Minibinder variants against Immunity protein 50

The target was Immunity protein 50 of a polymorphic toxin system.

Target sequence, possibly a single domain of the protein: MRLPLWPELTALYETPPDLSSCPLYYVHVDERDTSVTLGFETARLPDRPRAEWVGKRYDTVRFFVVFTGVDELRITGIAAEPPDARDRTVRVVVADTGRQQVSVAGESRSISFSAATSAVTRSRVYLQGSP

Starting minibinder sequence: LRELIEEVRRAAESLGRTFPGVEVEVRVSGLSEDSPILLVVVRRVAADGKPRAYTVEIDMSRISDRELARHALEETIEDLRELREEIEEAYRRR

Co-folded model of the target and the binder:
């Protein structure tokens, strides 16, 4: 079982955060574009912050993972109930075929798909909940 | 954000009212009105005759940056406008 390597995250961290440990706050799926975008945050501060982040006060890193070449998309529970809780676990595994198998498991809904590739984009830092 | 959330709701529901065969679900939920969870689902038949789904979910209880939440909602509004154009084009071709 292989985990994907995203250069943007390996540039920031000696050991990149596991997506399953990162809160998921954004999900965008459109089968027309054969793409899925997932938005994550983490309290793990970068080991190697970008130059523009040096000197900023922050406690959170946010980033998006964009998956493309998506097929086998399944969305269950969308019509069942409105979401009451948002604790969801995202797992990404590189299959023997080289495709990335992705699951988003939650209480009321789940999403799963296969993707040809993925990339981390739009990483940003900020101070969460600051007065 | 309430104005943008309502604009998303209106835009999405308009698709289901205007075009036969388009199914729309919009839900705004959560424990706090200030930090709701937005779910939008639009199912339509694309120009190639295949059913397709559009889904966006924004958990504003996890977004502390209100400008990020605003941007996500504005992107959703733009997505719905583009979906409307796609649906109109597909409808003309049938």
């Amino acid at each position: 079982m292989r985990l994907p390597l995203w250069p943007e995250l390996t540039a920031l961290y000696e050991t990149p955060p596991d997506l399953s440990s990162c809160p998921l706050y954004y999900v965008h799926v459109d089968e027309r574009d054969t793409s899925v975008t997932l938005g994550f945050e983490t309290a793990r501060l970068p080991d190697r912050p970008r130059a523009e982040w040096v000197g900023k006060r922050y406690d959170t890193v946010r980033f998006f993972v964009v998956f493309t070449g998506v097929d086998e998309l399944r969305i269950t529970g969308i019509a069942a109930e409105p979401p009451d809780a948002r604790d969801r676990t995202v797992r990404v595994v590189v299959a023997d075929t080289g495709r990335q198998q992705v699951s988003v498991a939650g209480e009321s809904r789940s999403i799963s798909f296969s993707a040809a590739t993925s990339a981390v984009t739009r990483s940003r830092v900020y101070l969460q909940g600051s007065p | 954000l309430r104005e943008l959330i309502e604009e998303v709701r209106r835009a999405a529901e308009s698709l289901g009212r205007t075009f036969p065969g388009v199914e729309v679900e919009v839900r705004v939920s959560g424990l706090s009105e200030d930090s709701p969870i937005l779910l939008v689902v639009v199912r339509r038949v694309a120009a190639d005759g295949k059913p397709r789904a559009y889904t966006v979910e924004i958990d504003m209880s996890r977004i502390s940056d209100r400008e990020l939440a605003r941007h996500a909602l504005e992107e959703t509004i733009e997505d719905l406008r583009e979906l409307r154009e796609e649906i109109e084009e597909a409808y003309r071709r049938r």

All structures and effects on binding described here are computational predictions, and none was measured.

The first design made the mutation Ala72→Thr in the binder's second helix, where alanine rested against target Tyr26. Predicted affinity held about steady. Threonine kept that contact, while binder Leu68 gained one with target Tyr126 and binder Asp59 and Asp79 lost theirs with target Tyr25 and His28. The starting sequence remained the running best.

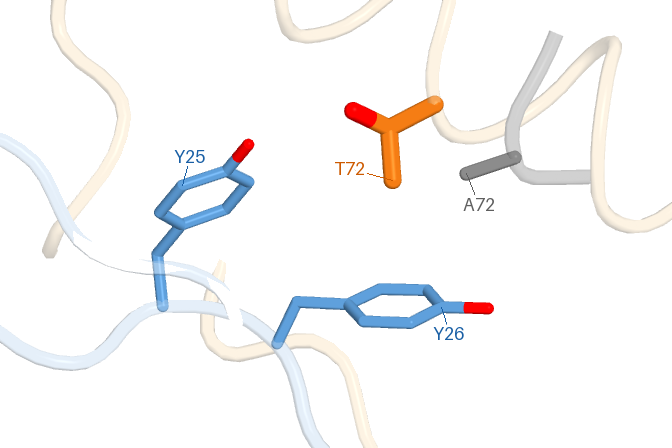
Ala72→Thr beside target Tyr25 and Tyr26, with the old side chain gray, the new one orange and target residues blue. Throughout, dashed lines are the polar contacts of just the one model drawn; the text goes by what most predictions agree on, which may be fewer bonds.

Arg62→Lys changed a binder loop residue that lay against target Pro23 and Tyr25 and made a backbone hydrogen bond to the target's own Arg62. The variant was predicted to engage the target about as strongly as the running best did, and was not kept. Lysine retained only the Tyr25 contact, suggesting that the others added little.

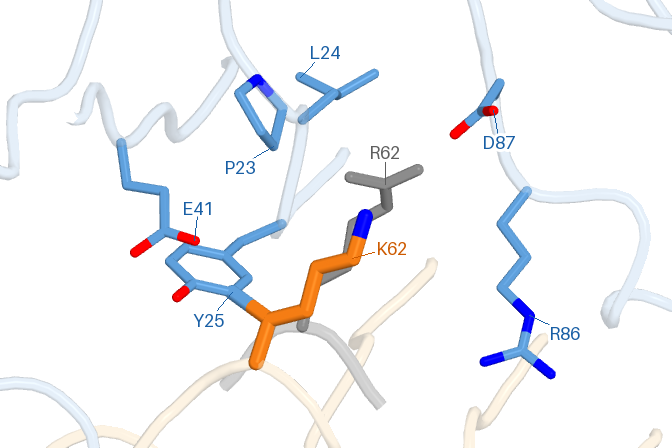
Arg62→Lys near target Pro23, Tyr25, Glu41 and Arg86.

The next design paired Leu39→Tyr in the binder's second strand with Tyr54→Met in its third. Leu39 had grazed target Pro83 and Arg109, and Tyr54 had covered target His28 and Asp30. Applied to the running best, the pair was computed to be roughly binding-neutral and was set aside. Tyr39 leaned on target Ile78 and hydrogen-bonded to its backbone, while Met54 reached only Asp30. A gain may have offset a loss.

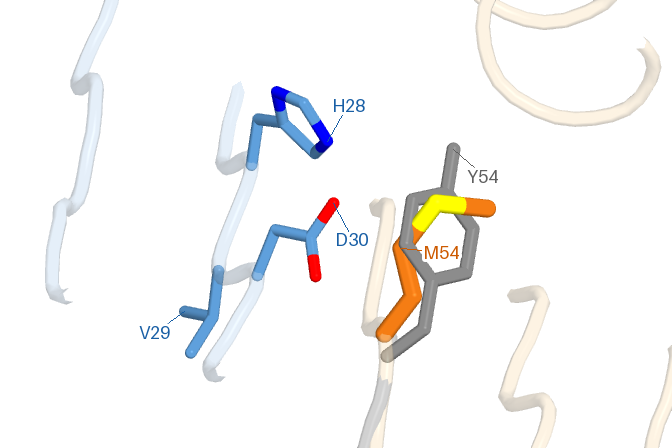
Tyr54→Met beside target His28, Val29 and Asp30.

Pro51→Ala and Asp79→Asn replaced a third-strand proline that brushed target Glu31 and a second-helix aspartate that hydrogen-bonded to target His28. Together they yielded a binder predicted to be about equivalent to the running best, which stood. Ala51 stayed peripheral and Asn79 lost the hydrogen bond, but binder Tyr54 formed one with His28, perhaps compensating.

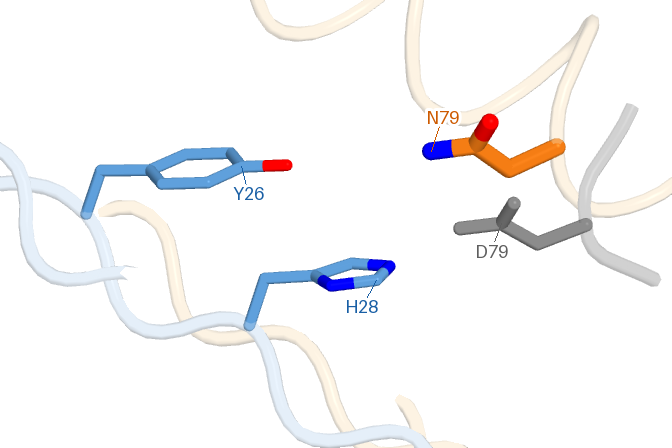
Asp79→Asn near target Tyr26 and His28.

Glu75→Ala and Glu86→Ser removed acidic side chains from the binder's second helix. Glu75 had only skimmed target Tyr26, whereas Glu86 had formed a salt bridge with target Arg32. The modelled hold on the target was essentially unchanged, and neither mutation was retained. Neither new residue kept a steady target contact, so that salt bridge appeared dispensable.

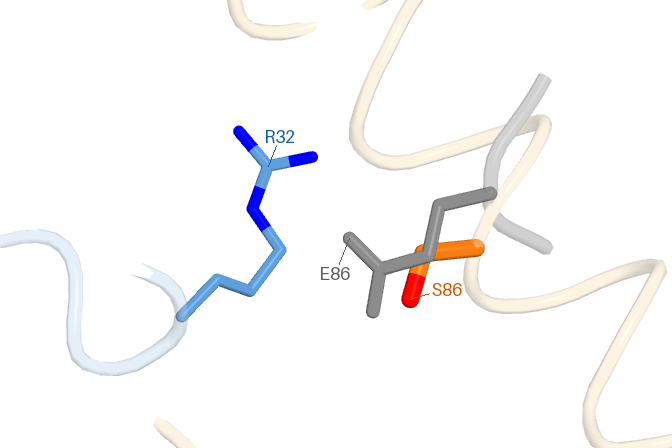
Glu86→Ser with target Arg32.

Ile37→Val shortened a second-strand side chain that sat against target Arg86. So edited, the binder was expected to bind about as strongly, and the running best stayed in place. Valine met target Pro83 instead, apparently an even exchange.

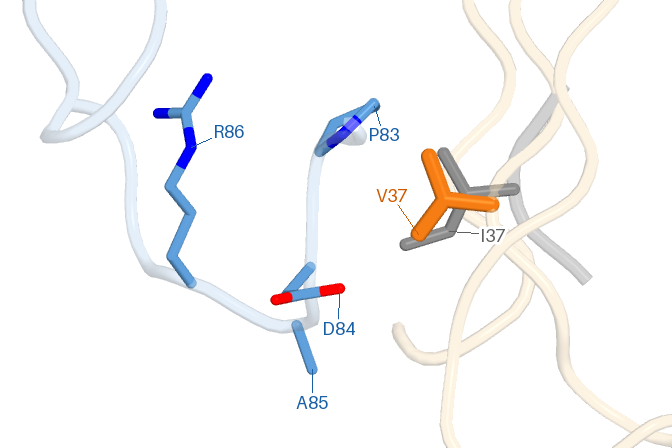
Ile37→Val alongside target Pro83, Asp84, Ala85 and Arg86.

Arg44→Tyr replaced a second-strand arginine that formed a salt bridge with target Asp30 but also lay near the positive charge of target Arg32. Under this mutation, predicted affinity rose sharply, and the design became the running best. Tyrosine itself made only glancing contact with Arg32. That target arginine, however, gained a salt bridge with binder Asp79 and packing against binder Leu83, while giving up its bridge to binder Glu86. The likely benefit was indirect: a neutral neighbor in place of a repelling one may have let Arg32 settle against the binder's helix.

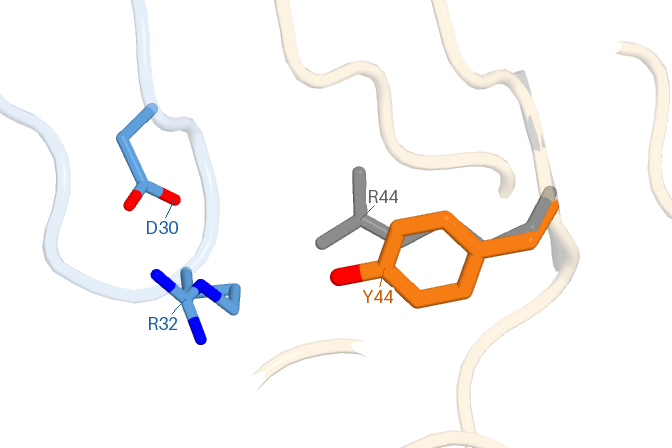
Arg44→Tyr beside target Asp30 and Arg32.

On the Tyr44 background, Leu39→Val was combined with Tyr54→Phe. Here Leu39 touched target Ala79, and Tyr54 still lay over target His28 and Asp30. The variant was predicted to engage the target less strongly than the running best did, and was dropped. Val39 lost Ala79 and only grazed target Arg109. Phe54 kept the ring's contacts, but binder Val56 came away from target Tyr26. Thinner packing may explain the decline, although this design could not assign it to either mutation.

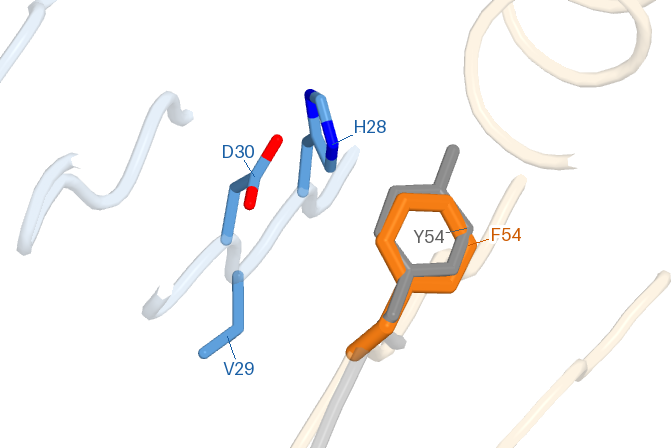
Tyr54→Phe beside target His28, Val29 and Asp30.

Ala53→Leu came with Ser64→Gly. Binder Ala53, in the third strand, made backbone hydrogen bonds with target Glu31, and the loop residue Ser64 touched target Gln128. Applied to the running best, the pair favored predicted binding, and both were carried forward. Leucine preserved the hydrogen bonds and added packing against target Glu31 and Ile75, while glycine left Gln128 and scarcely reached target Arg62. Elsewhere, binder Arg27 gained a hydrogen bond to the backbone of target Ala80, and binder Leu68 parted from target Arg62. Extra nonpolar contact from leucine was a plausible cause, but it was not separated from any effect of a more flexible loop.

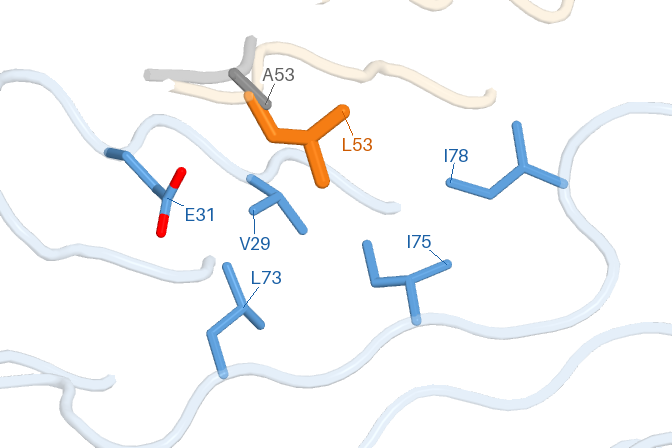
Ala53→Leu among target Val29, Glu31, Leu73, Ile75 and Ile78.

Leu83→Ile altered a second-helix residue that rested against target Arg32. It yielded a binder computed to be about equivalent to the running best, and leucine stayed. Isoleucine made the same contact, suggesting that either branching pattern suited the aliphatic part of the arginine.

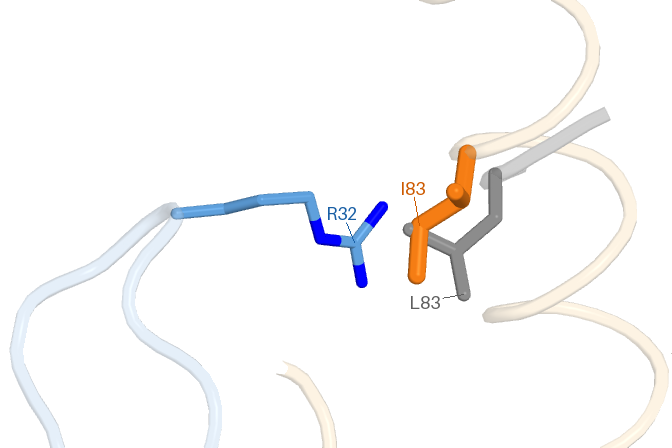
Leu83→Ile next to target Arg32.

Tyr44→Glu and Tyr54→His changed the binder tyrosine that brushed target Arg32 and the one that covered target His28 and Asp30. With these mutations, the predicted hold on the target loosened, so both tyrosines were retained. Glu44 formed a salt bridge with Arg32, and His54 kept its packing while adding a hydrogen bond to His28. Some contacts appeared elsewhere too, but binder Thr55 and Glu57 lost packing against target Val29 and Val27, and binder Arg62 lost a salt bridge with target Glu41. The new polar pairs may have shifted the third strand or failed to repay the cost of shedding water. Neither mutation could be blamed alone.

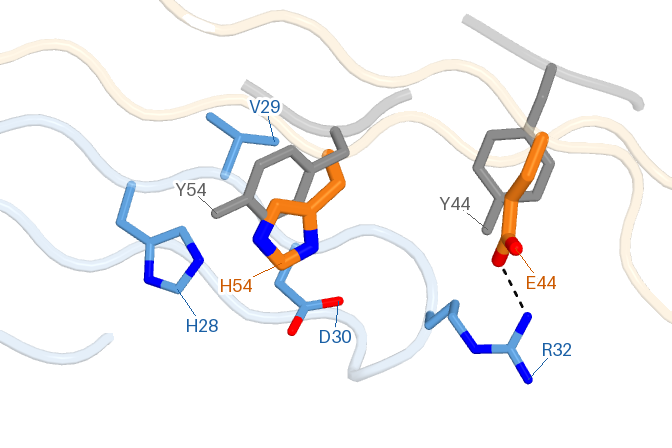
Tyr44→Glu and Tyr54→His with target His28, Val29, Asp30 and Arg32.

Leu39→Val was then made by itself, in a running best where Leu39 only skimmed target Arg109. The edited binder was expected to bind about as strongly and was not adopted. Valine made the same marginal contact. Unlike in the earlier pairing with Phe54, there was no packing against target Ala79 to lose, which may account for the tolerance.

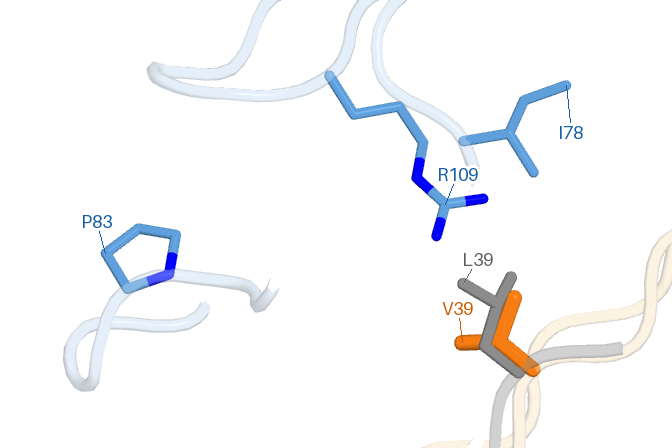
Leu39→Val near target Ile78, Pro83 and Arg109.

His71→Glu replaced a second-helix histidine that lightly touched target Arg122. Under this mutation, computed affinity went up, and the design became the running best. Glu71 formed a salt bridge with target Arg124, which lost its bridge to binder Asp65. Since one acidic partner replaced another, the advantage may have come from placement, with the helix presenting the charge more steadily than the loop had.

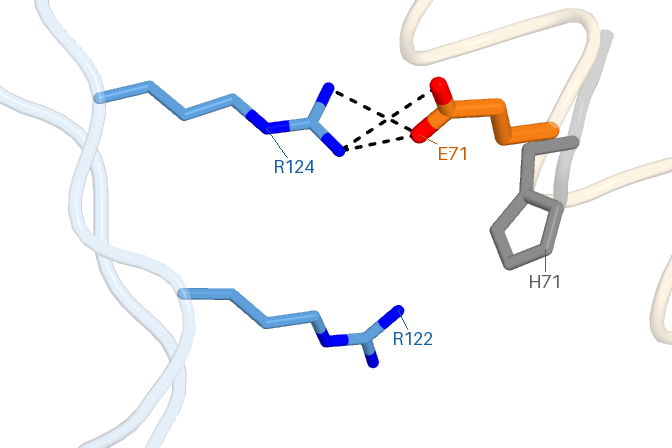
His71→Glu with target Arg122 and Arg124.

Thr55→Leu changed a third-strand residue that met target Val29 through both backbone hydrogen bonding and packing. With it, the modelled hold on the target tightened, and leucine joined the running best. Leu55 kept the Val29 interactions and extended to target Ile78. Binder Arg27 also gained a hydrogen bond to the Ile78 backbone, though it came near the like charge of target Arg109. A longer, wholly nonpolar side chain probably suited this hydrophobic patch better than threonine did.

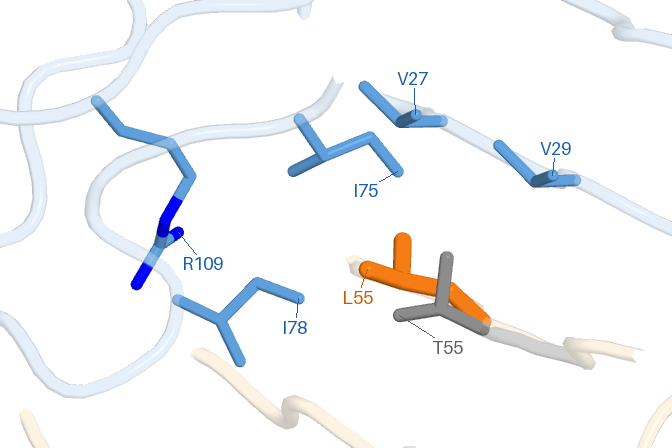
Thr55→Leu among target Val27, Val29, Ile75, Ile78 and Arg109.

Tyr54→Phe, now on its own, removed the hydroxyl from the binder ring lying over target His28 and Asp30. The variant was predicted to engage the target about as strongly as the running best did, and tyrosine stayed. Phenylalanine kept both contacts, although binder Val56 lost target Tyr26 and binder Asp79 lost its hydrogen bond to His28. The hydroxyl seemed unnecessary here. With Val39 and Phe54 each tolerated singly, their earlier decline may have depended on the combination or on the older background.

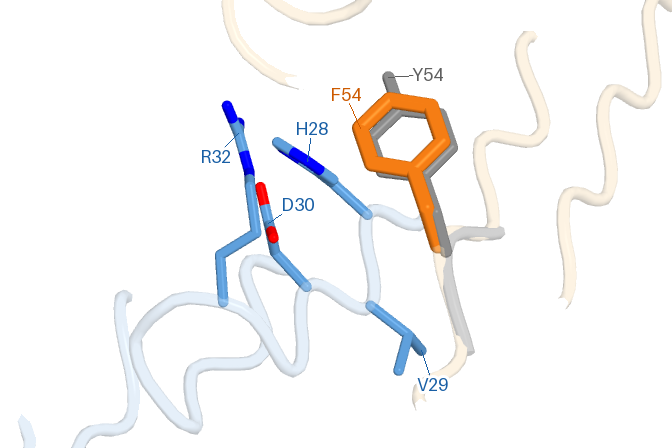
Tyr54→Phe near target His28, Val29, Asp30 and Arg32.

Ser29→Asp put a charge on the binder's first strand, where serine now only brushed target Glu81. Applied to the running best, it was close to binding-neutral in the prediction and was left out. Aspartate touched target Pro82 but made no salt bridge, so its charge probably had little to contribute.

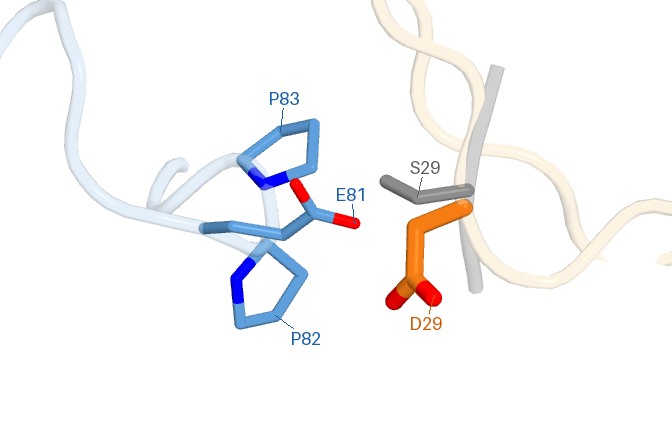
Ser29→Asp alongside target Glu81, Pro82 and Pro83.

Asp65→Glu was paired with Glu82→Pro. The binder's loop aspartate lay against target Tyr126, and its helical glutamate formed a salt bridge with target Arg32. The pair yielded a binder predicted to be about equivalent to the running best and was not kept. Glu65 held on to Tyr126, while Pro82 gave up the bridge. Binder Glu71 gained a salt bridge with target Arg62 and binder Ala72 met target Tyr26, but binder Arg62 lost its bridge to target Glu41. These shifts may have balanced, though they did not explain why a helix-disrupting proline was tolerated.

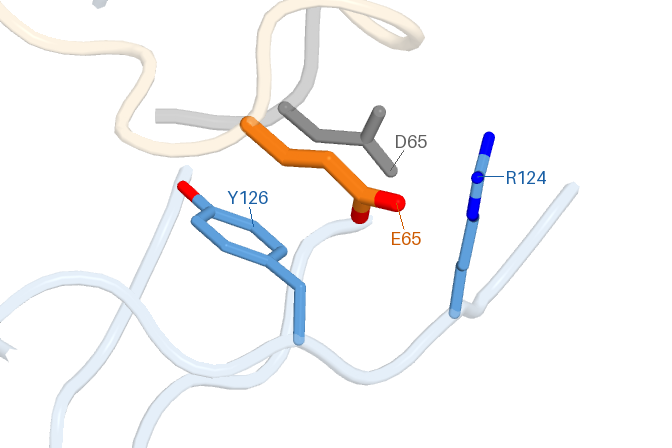
Asp65→Glu beside target Arg124 and Tyr126.

Val56→Ala trimmed a third-strand side chain that sat against target Tyr26 and His28. So edited, the binder was expected to bind about as strongly, and valine stayed. Alanine only grazed target Val27 and His28, and binder Arg62 left target Pro23. Binder Ala72 picked up Tyr26, possibly making up for the lost packing.

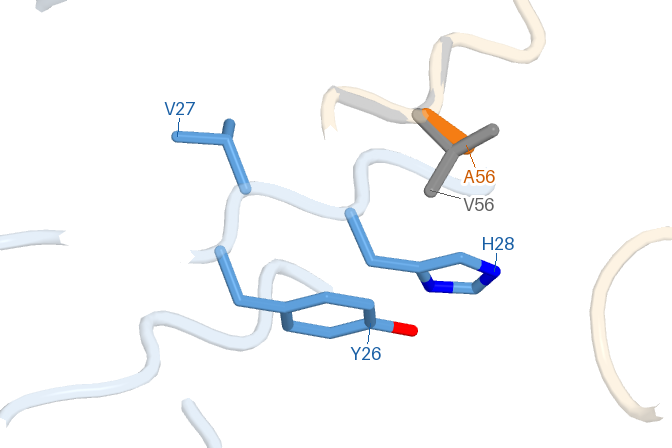
Val56→Ala next to target Tyr26, Val27 and His28.

The best design overall carried Arg44→Tyr, Ala53→Leu, Thr55→Leu, Ser64→Gly and His71→Glu. Its predicted binding was far better than that of the starting design, and its interface was modelled with confidence.

Final sequence: LRELIEEVRRAAESLGRTFPGVEVEVRVSGLSEDSPILLVVVRYVAADGKPRLYLVEIDMSRIGDRELAREALEETIEDLRELREEIEEAYRRR

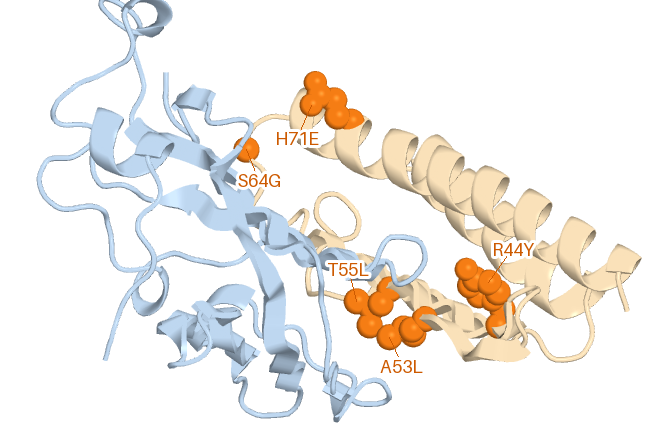
The whole final complex, with the target pale blue, the binder pale orange and the side chains that differ from the start as orange spheres.

Taken together, the predictions favored a binder whose third strand paired with the target's backbone, through binder positions 53, 55, 57 and 59 opposite target Glu31, Val29, Val27 and Tyr25. They favored leucine at 55, reaching target Val29 and Ile78, and leucine at 53, though that was tested only alongside Gly64. The best design also kept an aromatic ring at 54 over target His28 and Asp30, and its Glu57, which was never varied, bridged target Arg88 and Arg109.

Around that strand, the predictions favored acidic helix residues facing target arginines. The evidence was clearest for binder Glu71 opposite target Arg124; binder Glu75 also paired with target Arg122, and binder Asp79 and Glu82 with target Arg32, which accepted either leucine or isoleucine at binder position 83. The largest predicted gain came from neutral tyrosine at binder position 44, making arginine there, close to target Arg32, the main thing to avoid. Binder Glu44 with His54 was also disfavored despite its added polar contacts, as was Val39 with Phe54 in the background tested. Binder positions 29, 37, 56, 62 and 72 tolerated the single mutations tried, with no clear predicted benefit.